# Ranking nanobody variants against a mycobacterial STAS domain protein

The target is a STAS domain-containing protein from Mycobacteriaceae.

Target sequence: MTVTSIRSRSADRRRFSIGSTALRVDSRTRGRGRTAHTTVSVSGDIDTVNAAEFAATVRDAACGCSGLVLDLTEVDFMAVDGMSALHAINAQVLRGGVEWCVVASPAVARVLGLCDPEGLIPSARIASLRGAEIA

Starting nanobody sequence: EVQLVESGGGLVQPGGSLRLSCAASGFTVSDDIMSWVRQAPGKGLEWIGRISTYGDTKYNPSLQSLVTISRDNSKNTLYLQMNSLRAEDTATYYCARQTILGFELVEYWGQGTTVTVSS

Modelled complex:
């Protein structure tokens, strides 16, 4: 008896551009039900022009998940409007009971340190390092 | 189970070129940020560069003109092309996978492949 499961990688991932080509957003969900986590990965600059649409896109991706990781490791510039976007996201996910964190690039971490010194925006850190042993 | 296996190292003459490979299993290489790092004998780790899930590359500025990172998704393999090699490029070269598990950033490393640049 052969069990066949056909699953496309594109079915597990959604990609958008915000603005013409300035900001790219990739949303992936892993797991099912109450353990489902959505990772939203962002590449490009978050600026005054795109910050509101960035926030809306992330809030949309957070609907229906139990956990959200906002991966900003590929964001090398974030304007102050990006902080307003992060606070708007935080308010919605908290209201929805969604656990979440931001994974920051050095640039984003600097902005968080200046603009969110009390740590209202939850941040992730590198927790472990693993690799194969050298032969 | 996640594995990263580097290959293509060896002895090369100064001025030569070499392409290293990193065969990945247990995940899809285009799904995560992939990096190359090296360690010269008796030295610390030196970041070479990375390729994003979108295919964009960034490099250590001091190495930018000498290296190119690429991947072949059909072979699930990451590559490092190195040109104009010098004795100081003698090192063990590792590929690394950066991914998110739960709410943690996790890095996986390969075992490394050794490049020796010597006349």
């Amino acid at each position: 008896m052969t069990v066949t499961s056909i699953r496309s990688r594109s079915a597990d991932r959604r990609r958008f551009s915000i603005g013409s080509t300035a900001l790219r957003v990739d949303s992936r969900t892993r797991g099912r039900g109450r353990t489902a986590h959505t990772t939203v990965s962002v590449s490009g600059d978050i600026d005054t022009v795109n910050a509101a649409e960035f926030a809306a896109t992330v809030r949309d991706a957070a609907c229906g998940c139990s956990g959200l990781v906002l991966d900003l490791t590929e964001v090398d510039f974030m304007a102050v409007d990006g902080m307003s976007a992060l606070h708007a996201i935080n308010a919605q996910v908290l209201r929805g009971g969604v656990e979440w964190c931001v994974v920051a690039s050095p640039a984003v971490a600097r902005v968080l340190g200046l603009c969110d010194p009390e740590g209202l925006i939850p941040s992730a850190r590198i927790a472990s390092l693993r690799g194969a042993e050298i032969a | 189970e996640v594995q990263l296996v580097e290959s293509g190292g060896g002895l090369v003459q100064p001025g030569g070129s070499l392409r290293l490979s990193c065969a990945a299993s247990g995940f899809t290489v285009s799904d995560d940020i992939m990096s190359w790092v090296r360690q010269a004998p008796g030295k610390g780790l030196e970041w070479i560069g990375r390729i994003s899930t979108y295919g964009d590359t960034k490099y250590n500025p001091s190495l930018q003109s000498l290296v190119t990172i690429s991947r072949d998704n059909s072979k699930n393999t990451l590559y490092l092309q190195m040109n104009s090699l010098r004795a100081e490029d003698t090192a063990t070269y590792y590929c690394a996978r950066q991914t998110i598990l739960g709410f943690e950033l996790v890095e996986y490393w390969g075992q490394g492949t050794t490049v020796t640049v010597s006349s």

All structures and binding effects described here are computed predictions, not laboratory measurements.

1. The first mutant makes the change Gln98Thr in CDR3 of the starting nanobody, which serves as the initial template. Gln98 only grazes the target's Thr73. In simulations of the complex, the mutant is predicted to bind less favorably than the template. It has no reliable docked position, so its contacts cannot be read. Threonine may be too short to reach the target loop, though so light a contact is thin evidence.

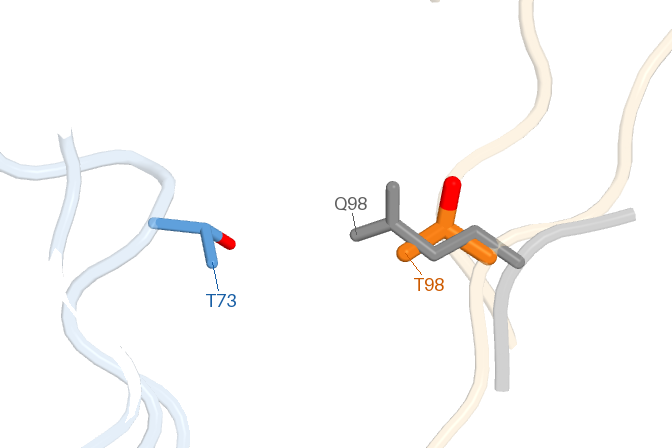
Gln98Thr beside target Thr73, with the old side chain in gray, the new one in orange and the target in blue. These views use one predicted model apiece and draw its polar contacts as dashes; only those that persist from model to model count as bonds in the text.

2. Arg50Tyr replaces a CDR2 arginine that forms a salt bridge with Glu74, in a loop of the target. The mutant's predicted affinity falls sharply, and the template stays as it is. The model cannot place this binder with confidence. Tyrosine has no positive charge to offer the glutamate, so the missing salt bridge is the likely cause.

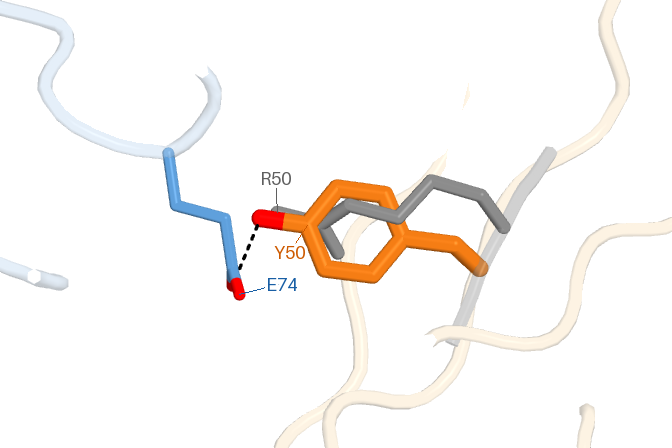
Arg50Tyr in the binder, shown with target Glu74.

3. Tyr54Arg/Gly102Glu alters two binder loops at once. Tyr54 in CDR2 rests against the target's Arg15 and Arg24, while Gly102 in CDR3 brushes the target's His37 and Val69. According to the prediction, this mutant binds worse than the template. No dependable arrangement of the complex emerges. An arginine could be repelled by the target's arginines, and a glutamate could crowd the space left by glycine, but the two effects cannot be separated here.

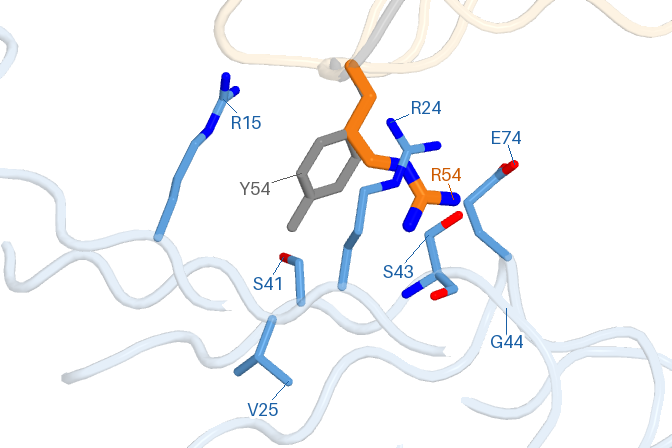
Tyr54Arg overlaid on the template's pose, with target residues including Arg15, Arg24 and Glu74.

4. Glu107Ile changes a CDR3 glutamate that lies against the target's Leu129. When binding is modelled, the result is a gain over the template, and this mutant becomes the new template. The isoleucine makes only light contact with the target's Ile126, Ser128 and Leu129, so tighter packing does not explain the gain. It may help to remove a charge from beside these largely nonpolar strand residues, and isoleucine also favors the extended backbone suited to lying along a strand.

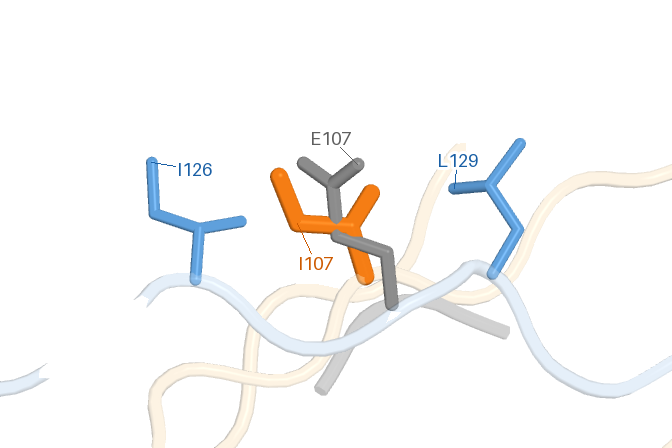
Glu107Ile next to target Ile126 and Leu129.

5. Asp56Thr swaps out the CDR2 aspartate that forms a salt bridge with the target's Arg24. The computed verdict: likely a poorer binder than the template. Thr56 makes no lasting contact with the target. Elsewhere, binder Thr53 loses its hydrogen bonding to target Arg15, and binder Asp31 loses a backbone hydrogen bond with target Arg28. The salt bridge may therefore help hold the neighboring parts of the binder in place.

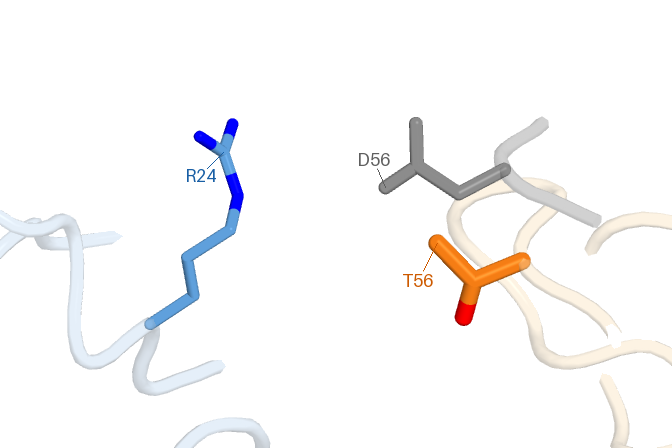
Asp56Thr, shown with target Arg24.

6. Phe103Gly/Glu104Val changes adjacent CDR3 residues. Phe103 nestles among the target's His37, Gly67, Val69, Glu99, Trp100 and Cys101, whereas Glu104 only skims the target's Arg125 and Ala127. In simulations, the mutant's computed binding is far less favorable than the template's. Its position on the target is uncertain. Glycine leaves nothing to fill the space of the phenyl ring, which is a plausible cause, although the valine may contribute too.

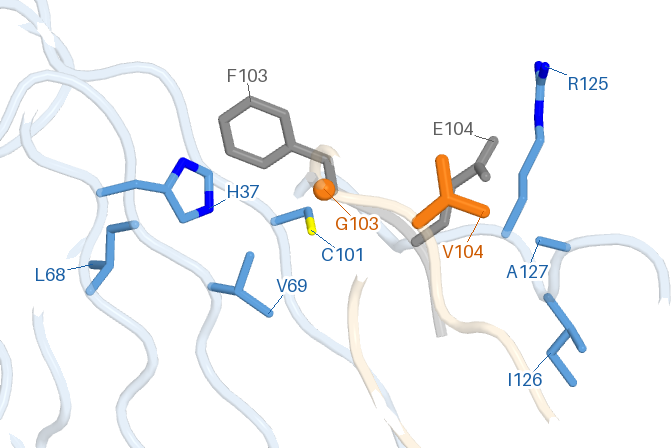
Phe103Gly/Glu104Val overlaid on the template's pose, with target residues including His37, Val69, Cys101, Arg125 and Ala127.

7. Asp56Phe puts an aromatic ring in place of the CDR2 aspartate paired with target Arg24. Predicted affinity drops steeply relative to the template. The phenylalanine does lie against Arg24, but the salt bridge is gone. Aromatic rings can interact well with arginine, yet this result and the threonine mutant together suggest that negative charge is what counts at this position.

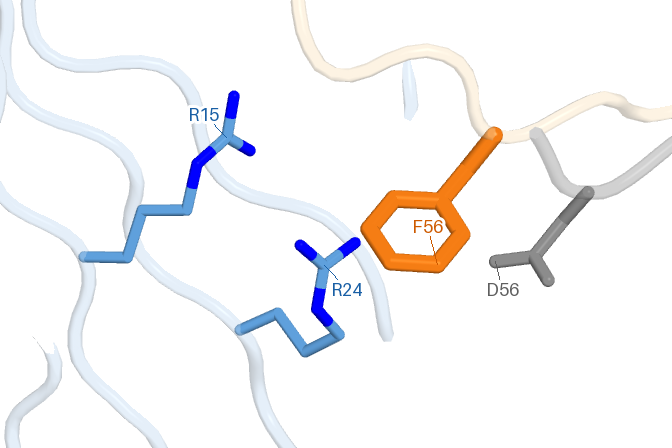
Asp56Phe near target Arg15 and Arg24.

8. Ile33Asp changes a CDR1 isoleucine that leans on the target's Glu74. The prediction has this mutant binding much worse than the template. Asp33 brings its negative charge close to that of Glu74, and repulsion is a likely cost. Binder Lys58 gains a salt bridge with Glu74, and binder Tyr54 gains contact with target Asp26. However, hydrogen bonds from binder Thr53 to target Arg15 and from binder Gln98 to target Thr73, present in the current template, disappear.

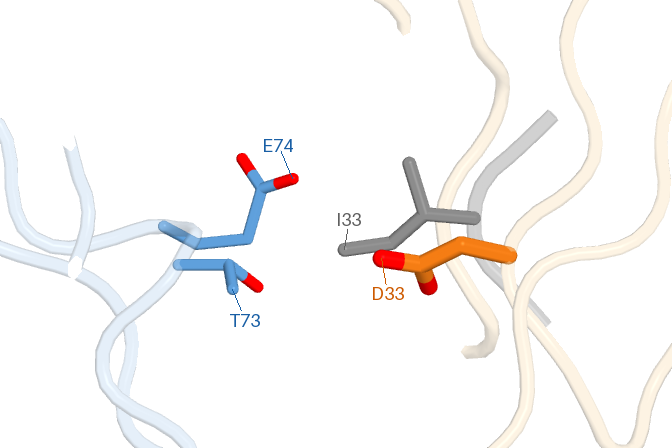
Ile33Asp beside target Thr73 and Glu74.

9. Lys58Glu reverses the charge of a CDR2 lysine that forms a salt bridge with the target's Asp76. Modelled binding shows a large loss relative to the template. There is no trustworthy structure to inspect, but the chemistry suggests a reason: a glutamate would turn attraction into repulsion beside the acidic target loop that carries Glu74 and Asp76.

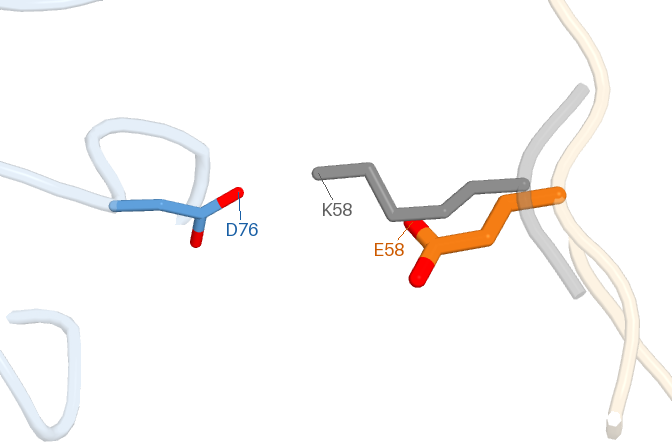
Lys58Glu, shown with target Asp76.

10. Tyr54Asn exchanges the CDR2 ring that lies against target Arg15 and Arg24 for a small amide. The prediction: likely a far poorer binder than the template. The complex does not settle into a convincing arrangement. Because this change comes alone, it shows that the tyrosine matters in the model, probably by giving the arginines a broad, flat surface that asparagine cannot supply.

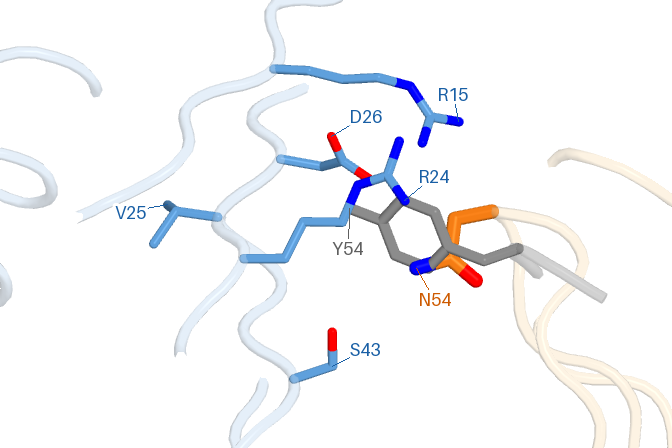
Tyr54Asn among target Arg15, Arg24, Val25, Asp26 and Ser43.

11. Ser52Asn/Tyr108Met changes one residue in CDR2 and one in CDR3, neither of which touches the target consistently. In simulations, the mutant is predicted to bind more favorably than the template, and both changes are carried forward alongside Glu107Ile. Asn52 forms a hydrogen bond with target Glu74, and Met108 lightly touches target Leu129 and Ile134. Binder Asp31 gives up its backbone hydrogen bond with target Arg28. The longer reach of the amide, the flexibility of the nonpolar methionine, or both could account for the gain.

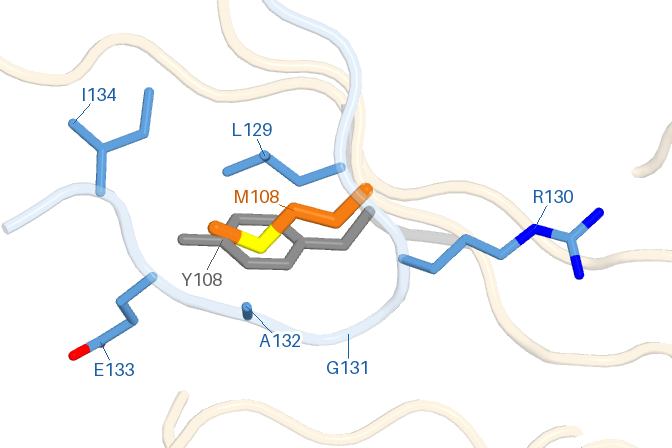
Tyr108Met along the target stretch from Leu129 to Ile134.

12. Thr53Asp replaces a CDR2 threonine that hydrogen-bonds to target Arg15, partly through a backbone interaction. The mutant's computed affinity is far below the template's. An acid might seem a good partner for arginine, but Asp53 ends up near the target's Asp26, which probably repels it. Binder Tyr54 gains contact with Asp26, while binder Asn52 loses its hydrogen bond to target Glu74. In CDR3, Ile100 and Phe103 lose contact with target Thr39 and Gly67, respectively.

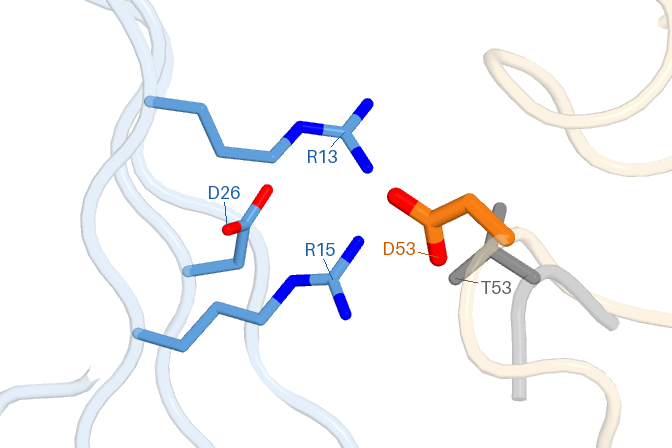
Thr53Asp with target Arg13, Arg15 and Asp26.

13. Ile33Phe places a larger nonpolar side chain where CDR1 meets target Glu74. According to the prediction, the mutant binds far worse than the template. The ring still touches Glu74, but binder Gln98 loses its hydrogen bond to target Thr73, and the framework's Trp109 comes away from target Arg130. The extra bulk may shift how the nanobody sits. Taken with the aspartate mutant, this suggests that both size and polarity matter here.

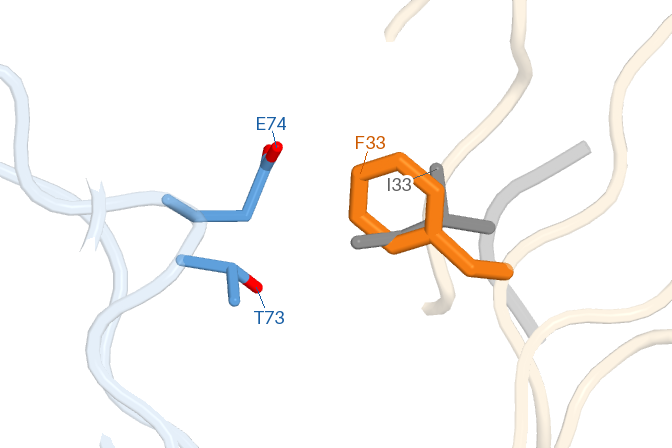
Ile33Phe beside target Thr73 and Glu74.

14. Glu104Thr changes a CDR3 glutamate that, in the current template, rests against target Arg125. Modelled binding improves, and this mutant takes over as the template. Thr104 contacts both Arg125 and Ile126 of the target. Next door, binder Phe103 gains a hydrogen bond between its backbone and that of Arg125, and binder Asp31 regains its backbone hydrogen bond with target Arg28. Threonine, branched close to the backbone, favors an extended chain and may help CDR3 line up with the target strand.

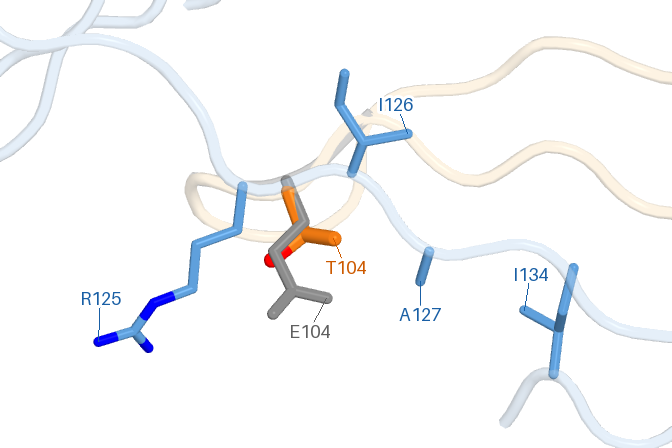
Glu104Thr with target Arg125, Ile126, Ala127 and Ile134.

15. Asp32Leu replaces a CDR1 aspartate that has only a glancing contact with target Arg28. The computed result: likely a weaker binder than the template. Leu32 finds no stable partner on the target. The contacts say little about why this matters, though the aspartate may provide a longer-range attraction to the arginine that leucine cannot.

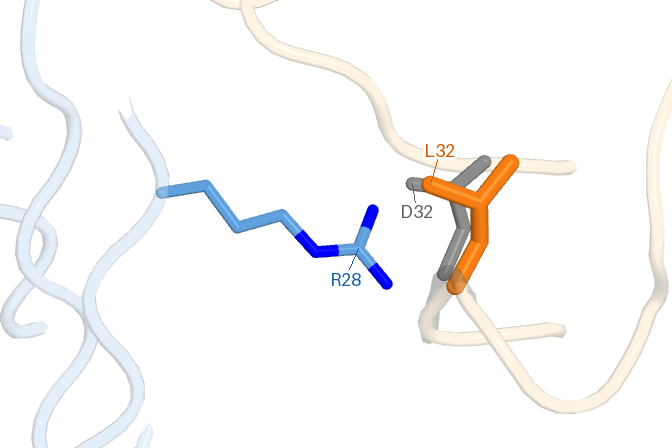
Asp32Leu, shown with target Arg28.

16. Tyr54His puts a different aromatic ring at the CDR2 position lying against target Arg15 and Arg24. The modelled complex is much less favorable than the template's. His54 keeps contact with both arginines and adds a hydrogen bond to target Asp26, while binder Thr53 trades a hydrogen bond with Arg15 for one with Asp26. These contacts do not readily explain so large a loss. The smaller, more polar ring may be a poorer surface for the arginines.

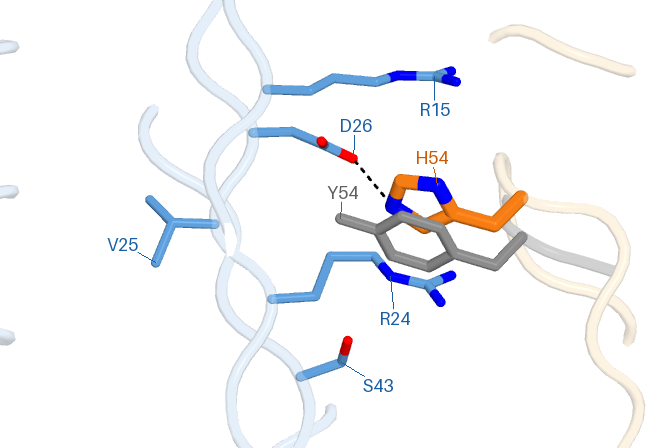
Tyr54His among target Arg15, Arg24, Val25, Asp26 and Ser43.

17. Thr53Glu/Tyr54Lys introduces opposite charges side by side in CDR2. In the template, Thr53 hydrogen-bonds to target Arg15, and Tyr54 lies against that arginine and Arg24. When binding is computed, the outcome is a heavy loss. Glu53 makes no consistent contact, and Lys54 brings positive charge close to both arginines. Binder Asp31 also loses its salt bridge with target Arg13 and its backbone hydrogen bond with target Arg28, and binder Thr104 leaves target Ile126. Repulsion of the lysine plausibly contributes, but neither change is tested alone.

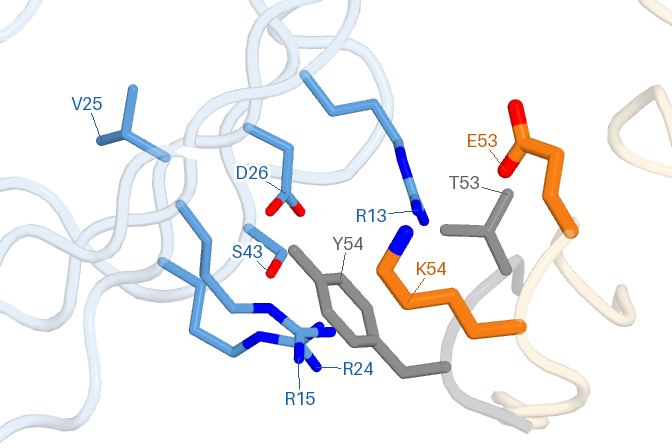
Thr53Glu/Tyr54Lys with target residues including Arg13, Arg15, Arg24 and Asp26.

18. Arg50Val/Phe103Ser changes the CDR2 arginine paired with target Glu74 and the CDR3 phenylalanine seated among target His37, Gly67, Val69, Glu99, Trp100 and Cys101. The backbone of Phe103 also bonds to that of target Arg125. The mutant is predicted to bind far worse than the template, and it cannot be placed reliably. Losing either the salt bridge or the ring could be responsible, in line with the earlier mutants at these positions.

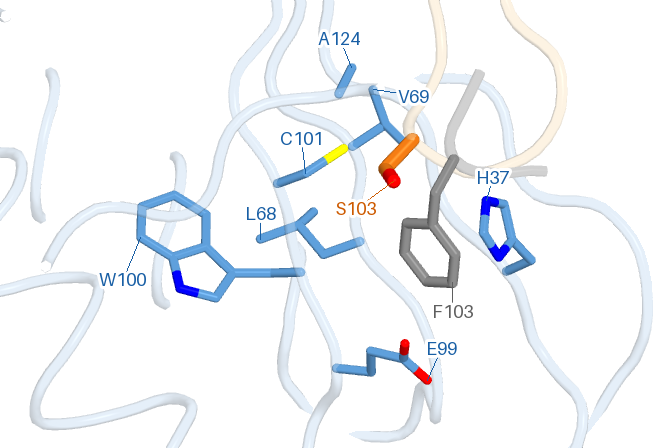
Phe103Ser overlaid on the template's pose, with target residues including His37, Val69, Glu99, Trp100 and Cys101.

The best design in the series is mutant 14, which carries Ser52Asn/Glu104Thr/Glu107Ile/Tyr108Met. It is predicted to bind far better than the starting nanobody, and its interface is modelled with confidence.

Final sequence: EVQLVESGGGLVQPGGSLRLSCAASGFTVSDDIMSWVRQAPGKGLEWIGRINTYGDTKYNPSLQSLVTISRDNSKNTLYLQMNSLRAEDTATYYCARQTILGFTLVIMWGQGTTVTVSS

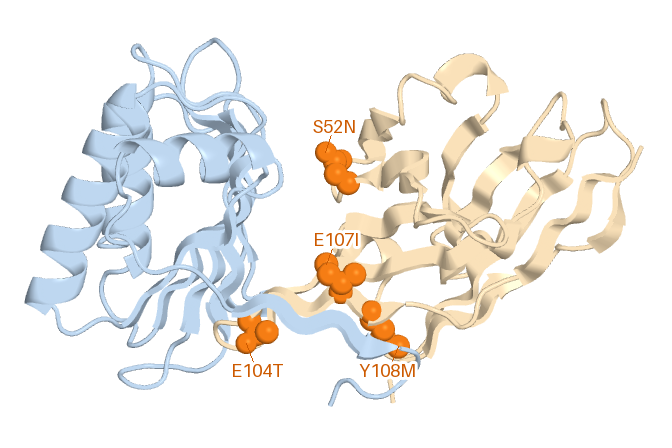
The whole final complex, with the target in pale blue, the binder in pale orange and the side chains that differ from the start as orange spheres.

Against this target, the predictions favor a binder that matches two oppositely charged patches. At the target's acidic loop, binder Arg50 and Lys58 supply positive charges for Glu74 and Asp76. The binder's compact, nonpolar Ile33 rests on Glu74, and its amides Asn52 and Gln98 hydrogen-bond to Glu74 and Thr73, respectively. At the basic patch, the binder's acidic Asp31 and Asp56 pair with target Arg13 and Arg24. Neutral residues do best at binder positions 53 and 54: a threonine to hydrogen-bond with target Arg15, and a tyrosine to lie against target Arg15 and Arg24.

In CDR3, the favored design keeps the large ring of Phe103 against the target surface around Val69 and Trp100, although that residue is only ever changed together with another. The backbones of binder Phe103, Leu105, Ile107 and framework Trp109 pair with the target's backbone from Arg125 to Gly131. Along this stretch, uncharged, branched side chains are preferred to glutamate at binder positions 104 and 107, and binder Met108 meets target Ile134.

The predictions argue against giving up the salt bridges at binder positions 50, 56 and 58, adding bulk at 33, shortening Gln98, or replacing Asp32 with leucine. They also disfavor every replacement tried for Tyr54, even another aromatic ring. Above all, they favor keeping like charges apart, with no acid close to the target's Asp26, Glu74 or Asp76, and no base against its Arg15 and Arg24.